# Designing a minibinder against ribosomal protein uS5

The target is small ribosomal subunit protein uS5 from Chloroflexota.

Target sequence: MAASRPWPRRLVRGASSSEAQGGIVARRRQSSRGGSSGRDDLDERVVDINRVVTVVKGGRRFGFRVVVVVGDNHGRVGAGVGKARGVPAAIRKAAERARRNIESVVLSGTTIPHEVEGRCGGARVMLKPAAPGAGVIAGGGARAVLEAAGVRDVLTKSLGSANVLNLVRATMDGLRQMRRVADVAKERGVPEVDVMPFWSRGR

Starting binder: DDDEEERREFRRTFRNFMRQLREAIPEYKESGGDEESKEELLKNMAIMFAFLFEQAEENGNSKRLKKKLKRKARKFLALVNS

A model of the two together, with the target as the first chain:
């Protein structure tokens, strides 16, 4: 085992010299999908690793369940779960599923357009827009989703279950609900300024 | 408030991973301890510790947490090799 140096931080965001080597765990580039969304620069982030046991005839079968989030940091994000005997294979499976689950989400600059509550199982996550410079105020699972989606400023509050997978899914649910400010203003019959966050008003 | 949540999350993950490793190493040895199984266990350990190191860096208390992680990694590696 060669653990003489910290692992690269490309998993979350770039900042160190080890970025040039790429990550062992999470960073993988794939050029197999073109399309109009043609972003082959997807970041992959491992969010959770759990050893799992299945009771079968003759004993116990062990494996790992891994949660991965992928995103282009520009409004496309997906999450996936993989199970395998070893962690590397579980990560690969989770990443493949996350790529298939990529969704486009609506952002407002560096933040989200409006408040929402995302839900999955017992997990509930309140997502609130934040002013530039506030940062991503979130626990690890929600943070990974929001950062991969390209959100740089957001306030969150986890309500209910702290299950990491459900938290990731609840955050995805919240992002899926996002509407453009113009669309919300039109639906409500009010000027866009009444929907906008206070820091973006009056320029 | 959010700092406390991040610390709580790290400690939960840390304890969960330590429990997982304490279970996995004896099973590896009881199954015969062959070289292929050893290599797989070490790869899993490396990834799990890398995950914890990254989480520790994202927390404000990273220096003490990383020192603890290094000590635990050496302890588990020694256990695998014993």
């Amino acid at each position: 085992m060669a653990a003489s140096r910290p692992w690269p931080r490309r998993l979350v965001r770039g900042a160190s010299s080890s970025e040039a080597q790429g990550g062992i765990v999470a960073r993988r580039r794939q050029s197999s999908r073109g399309g109009s969304s043609g972003r082959d620069d997807l970041d992959e982030r491992v969010v959770d690793i759990n050893r799992v046991v299945t009771v079968v005839k003759g004993g116990r079968r062990f494996g790992f369940r891994v949660v991965v989030v992928v995103g282009d940091n520009h409004g496309r994000v997906g999450a996936g779960v993989g199970k395998a005997r070893g962690v590397p294979a579980a990560i690969r499976k989770a990443a493949e599923r996350a790529r298939r689950n990529i969704e486009s989400v609506v952002l407002s600059g560096t933040t989200i357009p409006h408040e929402v509550e995302g839900r999955c199982g017992g997990a509930r996550v309140m997502l609130k827009p934040a002013a530039p410079g506030a940062g991503v105020i979130a626990g690890g699972g929600a943070r990974a989703v929001l950062e991969a989606a390209g959100v740089r400023d957001v306030l969150t509050k986890s309500l209910g279950s702290a299950n990491v997978l459900n938290l990731v899914r609840a955050t995805m649910d919240g992002l899926r609900q996002m509407r453009r400010v113009a669309d919300v203003a039109k639906e409500r019959g009010v000027p866009e300024v009444d929907v906008m966050p206070f820091w973006s008003r009056g320029r | 408030d959010d700092d406390e949540e991040e610390r709580r999350e790290f400690r939960r993950t840390f304890r969960n991973f330590m429990r997982q490793l304490r279970e996995a190493i004896p099973e590896y040895k009881e199954s015969g301890g062959d070289e292929e199984s050893k290599e797989e266990l070490l790869k899993n350990m490396a990834i799990m510790f890398a995950f914890l190191f990254e989480q520790a860096e994202e927390n404000g208390n990273s220096k003490r947490l990383k020192k603890k992680l290094k000590r635990k990694a050496r302890k588990f590696l020694a256990l695998v090799n014993s």

All structures and binding outcomes here are computed predictions, not measurements.

## Mutant 1

Does predicted binding go up, go down or stay flat after E9L+F51W?

Prediction: Down. In the starting binder, Glu9 hydrogen-bonds to the target's Gly140 backbone, and Phe51 rests against target Val46 and Val47. Leucine cannot make that bond and tryptophan may crowd the strand, but the mutant cannot be reliably placed, leaving the cause uncertain.

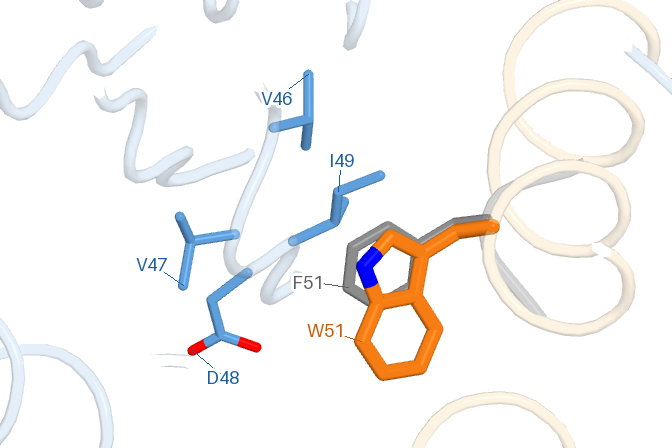
F51W overlaid on the earlier pose near target Val46 to Ile49, with the old side chain gray, the new orange and target residues blue. Here and below, any dashes link polar atoms that lie close in one sampled model; the text follows the consensus of the predictions, so the two can differ.

## Mutant 2

Is modelled binding impaired by E6L?

Prediction: No, it is enhanced, making this the running best. Binder helix 1 gives up Glu6's salt bridge to target Arg143, and leucine finds no lasting partner. The benefit may be indirect: the binder shifts, bringing its Phe51 against target Ile49.

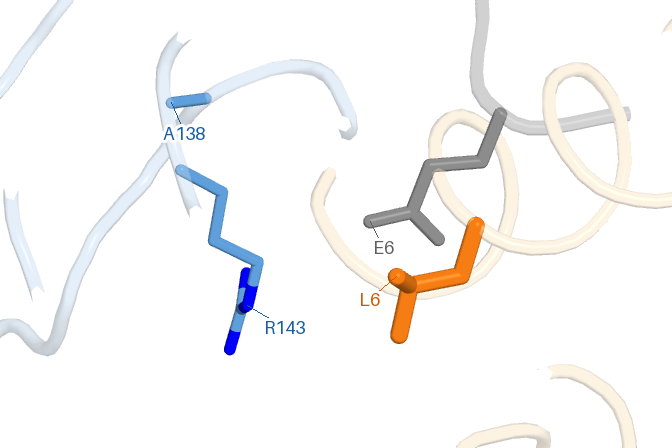
E6L with target Ala138 and Arg143.

## Mutant 3

If the budget covers only predicted improvements, does D2F+E58S qualify?

Prediction: It qualifies and becomes the running best. Binder Asp2 only grazes target Ile137 and Arg143, whereas phenylalanine lies against Ile137 and Ala138, plausibly suiting that nonpolar loop. Binder position 58 goes from no stable contact to brushing target Gln21. Neither replacement is tested alone.

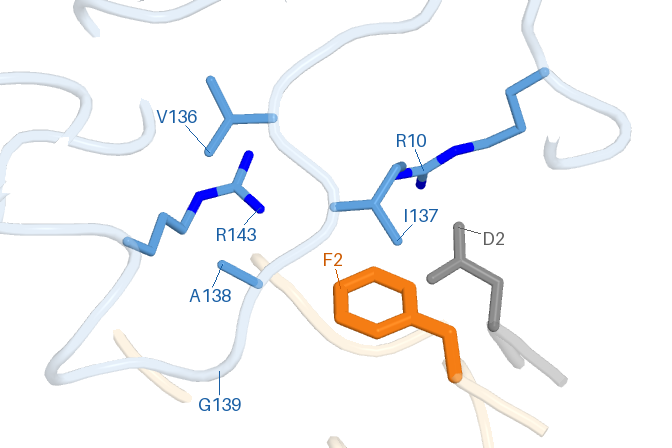
D2F with target Ile137, Ala138 and Arg143.

## Mutant 4

Is E54Q a gain, a loss or neutral for predicted binding?

Prediction: Neutral, so it is not kept. Glu54 in binder helix 2 leans on target Ile24, while glutamine just skims Ile24 and Val25. Neither the charge nor that packing appears essential.

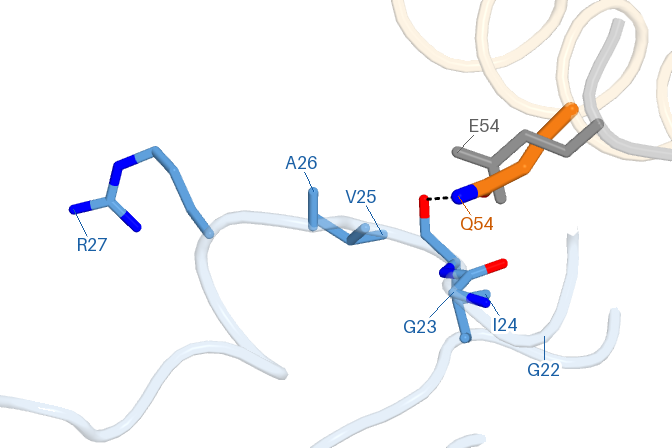
E54Q with target Ile24 and Val25.

## Mutant 5

Up, down or flat: expected binding after F17Q+Q20I+E54S+Q55E?

Prediction: Sharply up, and all four replacements enter the running best. Binder position 17 trades packing against target Ile49 for a hydrogen bond to its backbone. Position 20 loses its bond to the target's Arg51 backbone but extends its packing from Asn50 and Arg51 to Phe64.

Binder Ser54 lets go of target Ile24, Glu55 newly grazes target Val46, and Met48 settles against target Ile49. A polar group on the strand's backbone beside a hydrophobic one on Phe64 seems a good match, though the credit cannot be divided.

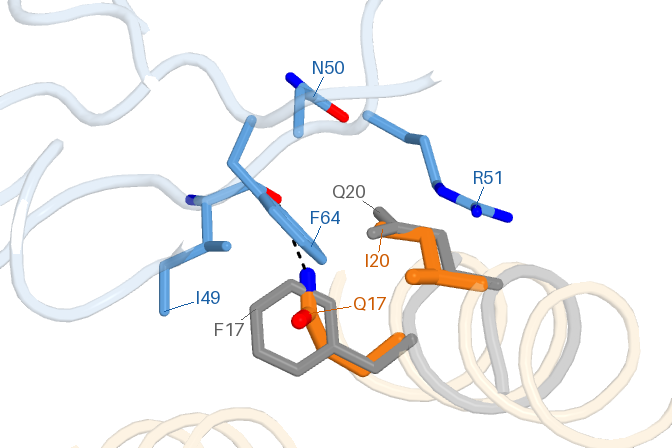
Q20I and F17Q with target Ile49, Asn50, Arg51 and Phe64.

## Mutant 6

Does E23K+E27G+L42V+F53W impair computed binding?

Prediction: Yes, severely, and no dependable pose emerges. The running best stands, with Glu23 and Glu27 both salt-bridged to target Arg51. Lysine could repel that arginine, and glycine removes a partner while possibly loosening the helix. Binder Leu42 and Phe53 have no persistent target contacts to lose, but their replacements may also contribute.

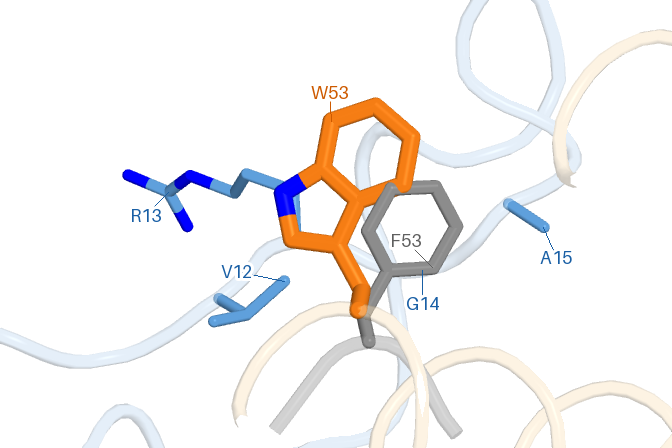
F53W overlaid on the earlier pose near target Val12 to Ala15.

## Mutant 7

Does Q17F+A50D earn a place on a shortlist of predicted improvements?

Prediction: No, binding falls steeply and the pair is dropped. Binder position 17 reverts from bonding with the target's Ile49 backbone to packing against that residue. Binder Ala50 sits against target Val25, a nonpolar neighbour probably ill suited to aspartate, which only brushes Ala26. Binder Glu9, Ile20 and Met48 also lose packing.

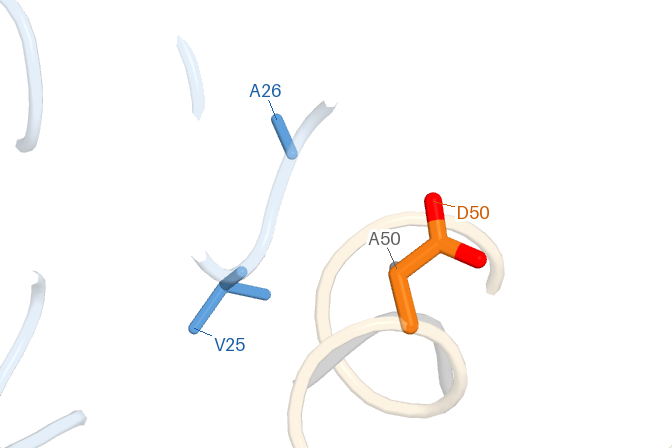
A50D with target Val25 and Ala26.

## Mutant 8

Gain, loss or neutral: how does N16Q+L69V score for modelled binding?

Prediction: Neutral, leaving the running best unchanged. The longer glutamine keeps binder Asn16's hydrogen bond to target Asn50 and adds one to the Ile49 backbone, without evident benefit. Position 69, in binder helix 3, has no steady partner with either side chain.

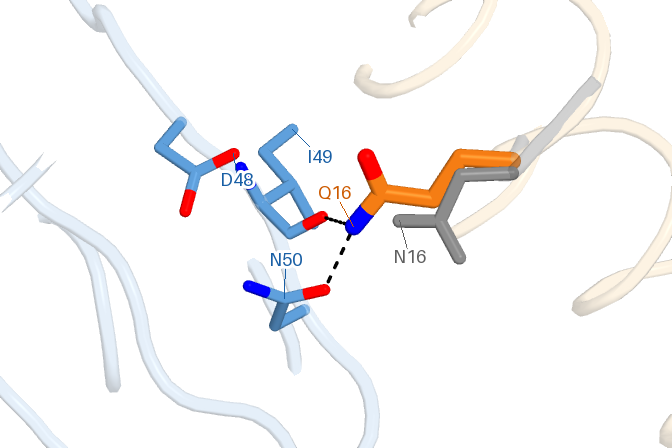
N16Q with target Asp48, Ile49 and Asn50.

## Mutant 9

Which way, if any, does predicted binding move after N44E+F49I?

Prediction: Far down, with no trustworthy pose, so neither replacement stays. Binder Asn44 nestles against target Phe64 and Val87 and hydrogen-bonds to the Val87 backbone. Glutamate is longer, charged and lacks asparagine's donor group, a likely mismatch. Binder Phe49 has no consistent target contact here, though replacing it could disturb the fold.

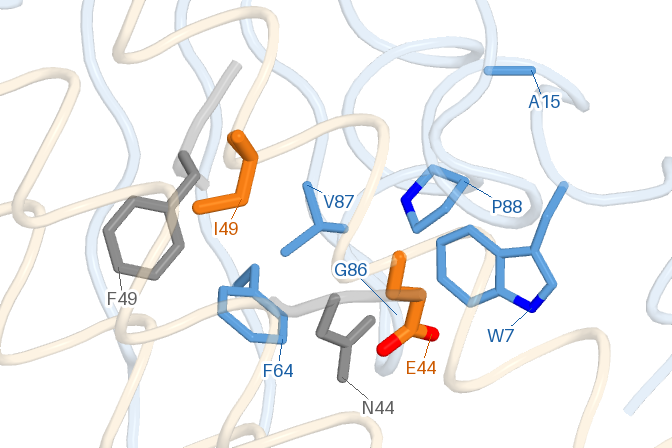
N44E and F49I with target Trp7, Phe64 and Val87.

## Mutant 10

Is expected binding weakened by L42Y+F51I?

Prediction: Yes, greatly, and the mutant is set aside. Binder Phe51 spans target Val46 through Ile49, whereas the smaller isoleucine keeps only Val46 and picks up Ile24. Binder Tyr42 grazes target Trp7, where leucine had no partner. Despite new contacts elsewhere, binder Gln17 and Met48 release target Ile49, suggesting that the ring helps seat both helices.

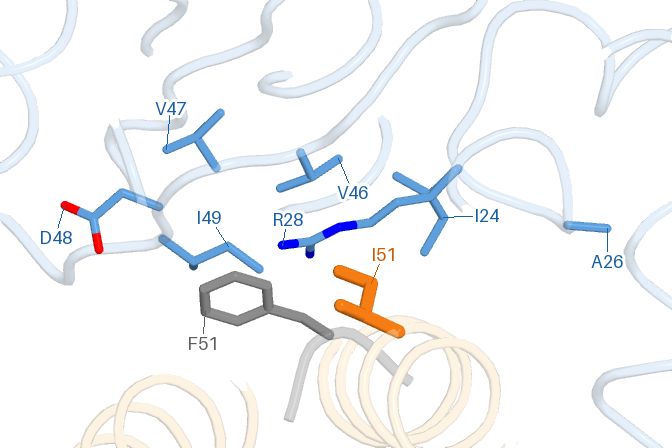
F51I with target Ile24 and Val46 to Ile49.

## Mutant 11

With funds only for better predicted binders, is E27S+L77R worth making?

Prediction: No, binding goes down, and the running best holds. Serine is too short and uncharged to maintain binder Glu27's salt bridge with target Arg51, the likeliest cause. Binder position 77 stays off the interface. A new bridge from binder Glu40 to target Arg85 does not compensate.

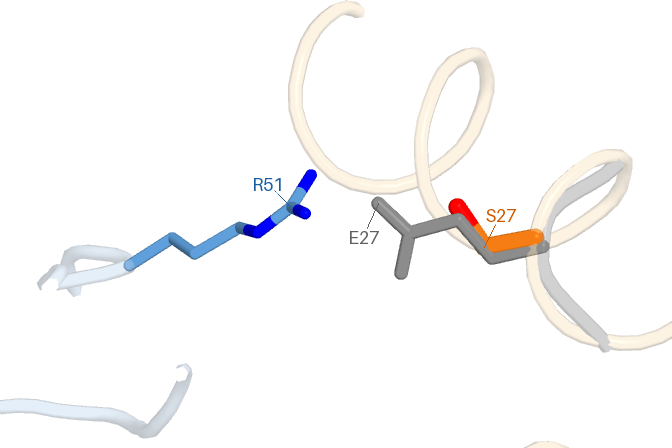
E27S with target Arg51.

## Mutant 12

Is K43E+I47A a predicted gain, a loss or neutral?

Prediction: Gain, and it becomes the running best. Shrinking binder Ile47 to alanine keeps contact with target Val87 but gives up Pro88, which the previously unengaged position 43 now brushes. Binder Glu40 packs against target Arg85 and forms a salt bridge. Less bulk and more negative charge may together suit this arginine-bearing loop.

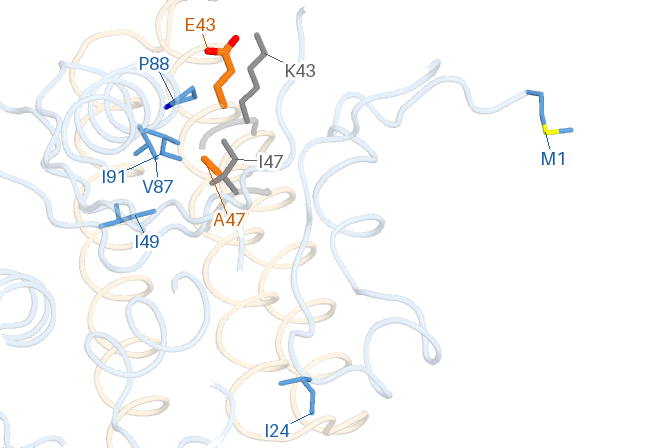
I47A and K43E with target Val87, Pro88 and Ile91.

## Mutant 13

Does computed binding rise, fall or stay flat with S58V+K66Q?

Prediction: Flat, so it is not carried forward. Binder Ser58 by now hydrogen-bonds to target Arg45. Valine instead packs against Arg45 and Arg143, apparently an even trade. Binder position 66 remains without a stable target contact.

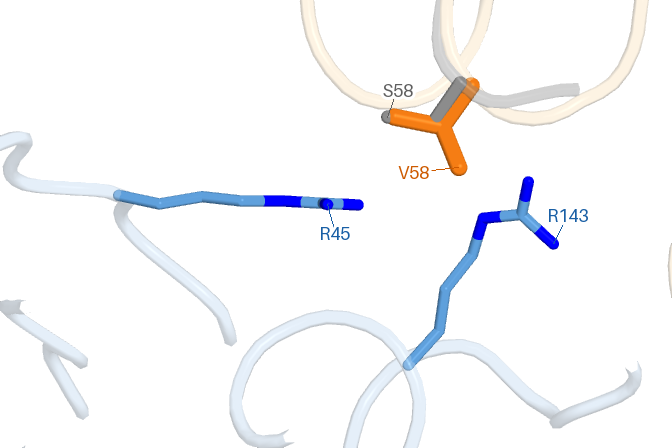
S58V with target Arg45 and Arg143.

## Mutant 14

Does predicted binding suffer from M48L+F51W?

Prediction: Yes, badly, and both replacements are discarded. Binder Leu48 retains methionine's contact with target Ile49 and adds Val87. Binder Trp51 covers the same strand as phenylalanine and bonds to the target's Val46 backbone. These contacts do not explain the drop. Altered shape may unseat the binder, whose Ile20 loses target Asn50 and whose Ser58 loses Arg45.

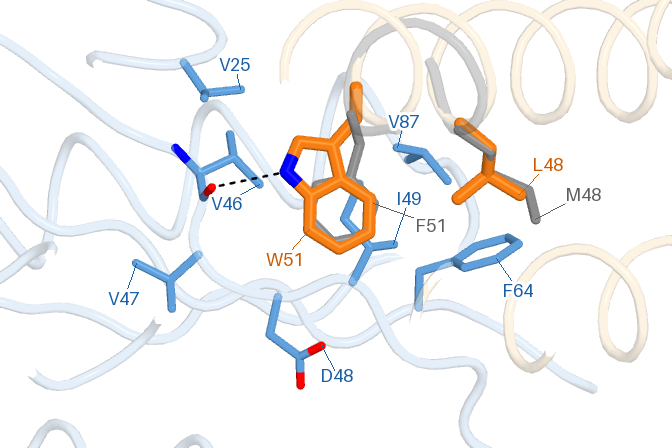
F51W and M48L with target Val46 to Ile49, Phe64 and Val87.

## Mutant 15

Would A47P pass a filter that admits only predicted improvements?

Prediction: No, binding is flat and alanine stays. Proline keeps the binder's contact with target Val87 and regains Pro88, but binder Glu23 loses its bridge to target Arg51 as the pose shifts. The effects may cancel.

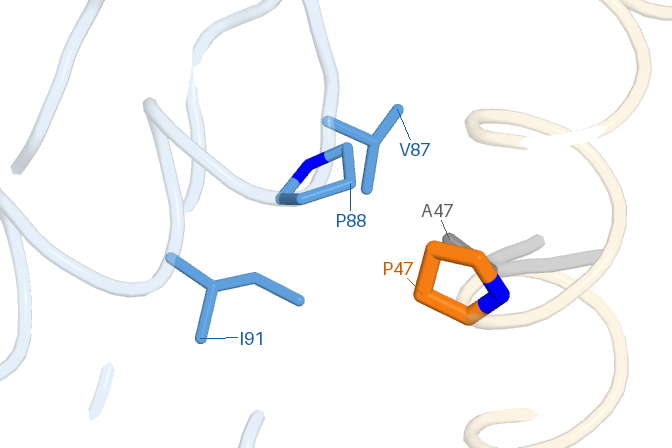
A47P with target Val87, Pro88 and Ile91.

## The best design

Mutant 12 is best overall, with a confidently modelled interface and far better predicted binding than the start. It carries D2F+E6L+F17Q+Q20I+K43E+I47A+E54S+Q55E+E58S.

Final binder: DFDEELRREFRRTFRNQMRILREAIPEYKESGGDEESKEELLENMAAMFAFLFSEAESNGNSKRLKKKLKRKARKFLALVNS

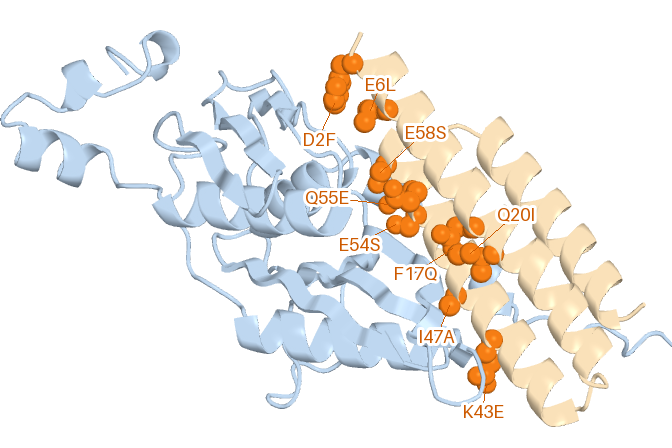
The final complex, with the target pale blue, the binder pale orange and side chains changed from the start as orange spheres.

## What this target wants

The predictions favor covering the target's Val46 to Arg51 strand with binder Phe51, Met48 and Ile20, alongside hydrogen-bonding amides at 16 and 17. Nearby, they favor binder Asn44 and a compact residue at 47 against target Val87. Binder Phe2 covers target Ile137 and Ala138, while Phe49 and Phe53 meet target Leu11 in the final model.

Acidic binder residues suit the surrounding target arginines: Glu23 and Glu27 for Arg51, Glu40 for Arg85, and Glu55 for Arg45. Position 6 is an exception, faring better as leucine.

The predictions discourage resizing binder Phe51, placing charge at 44 or 50, and removing Glu9 or the acids facing target Arg51, although each warning comes from combined replacements.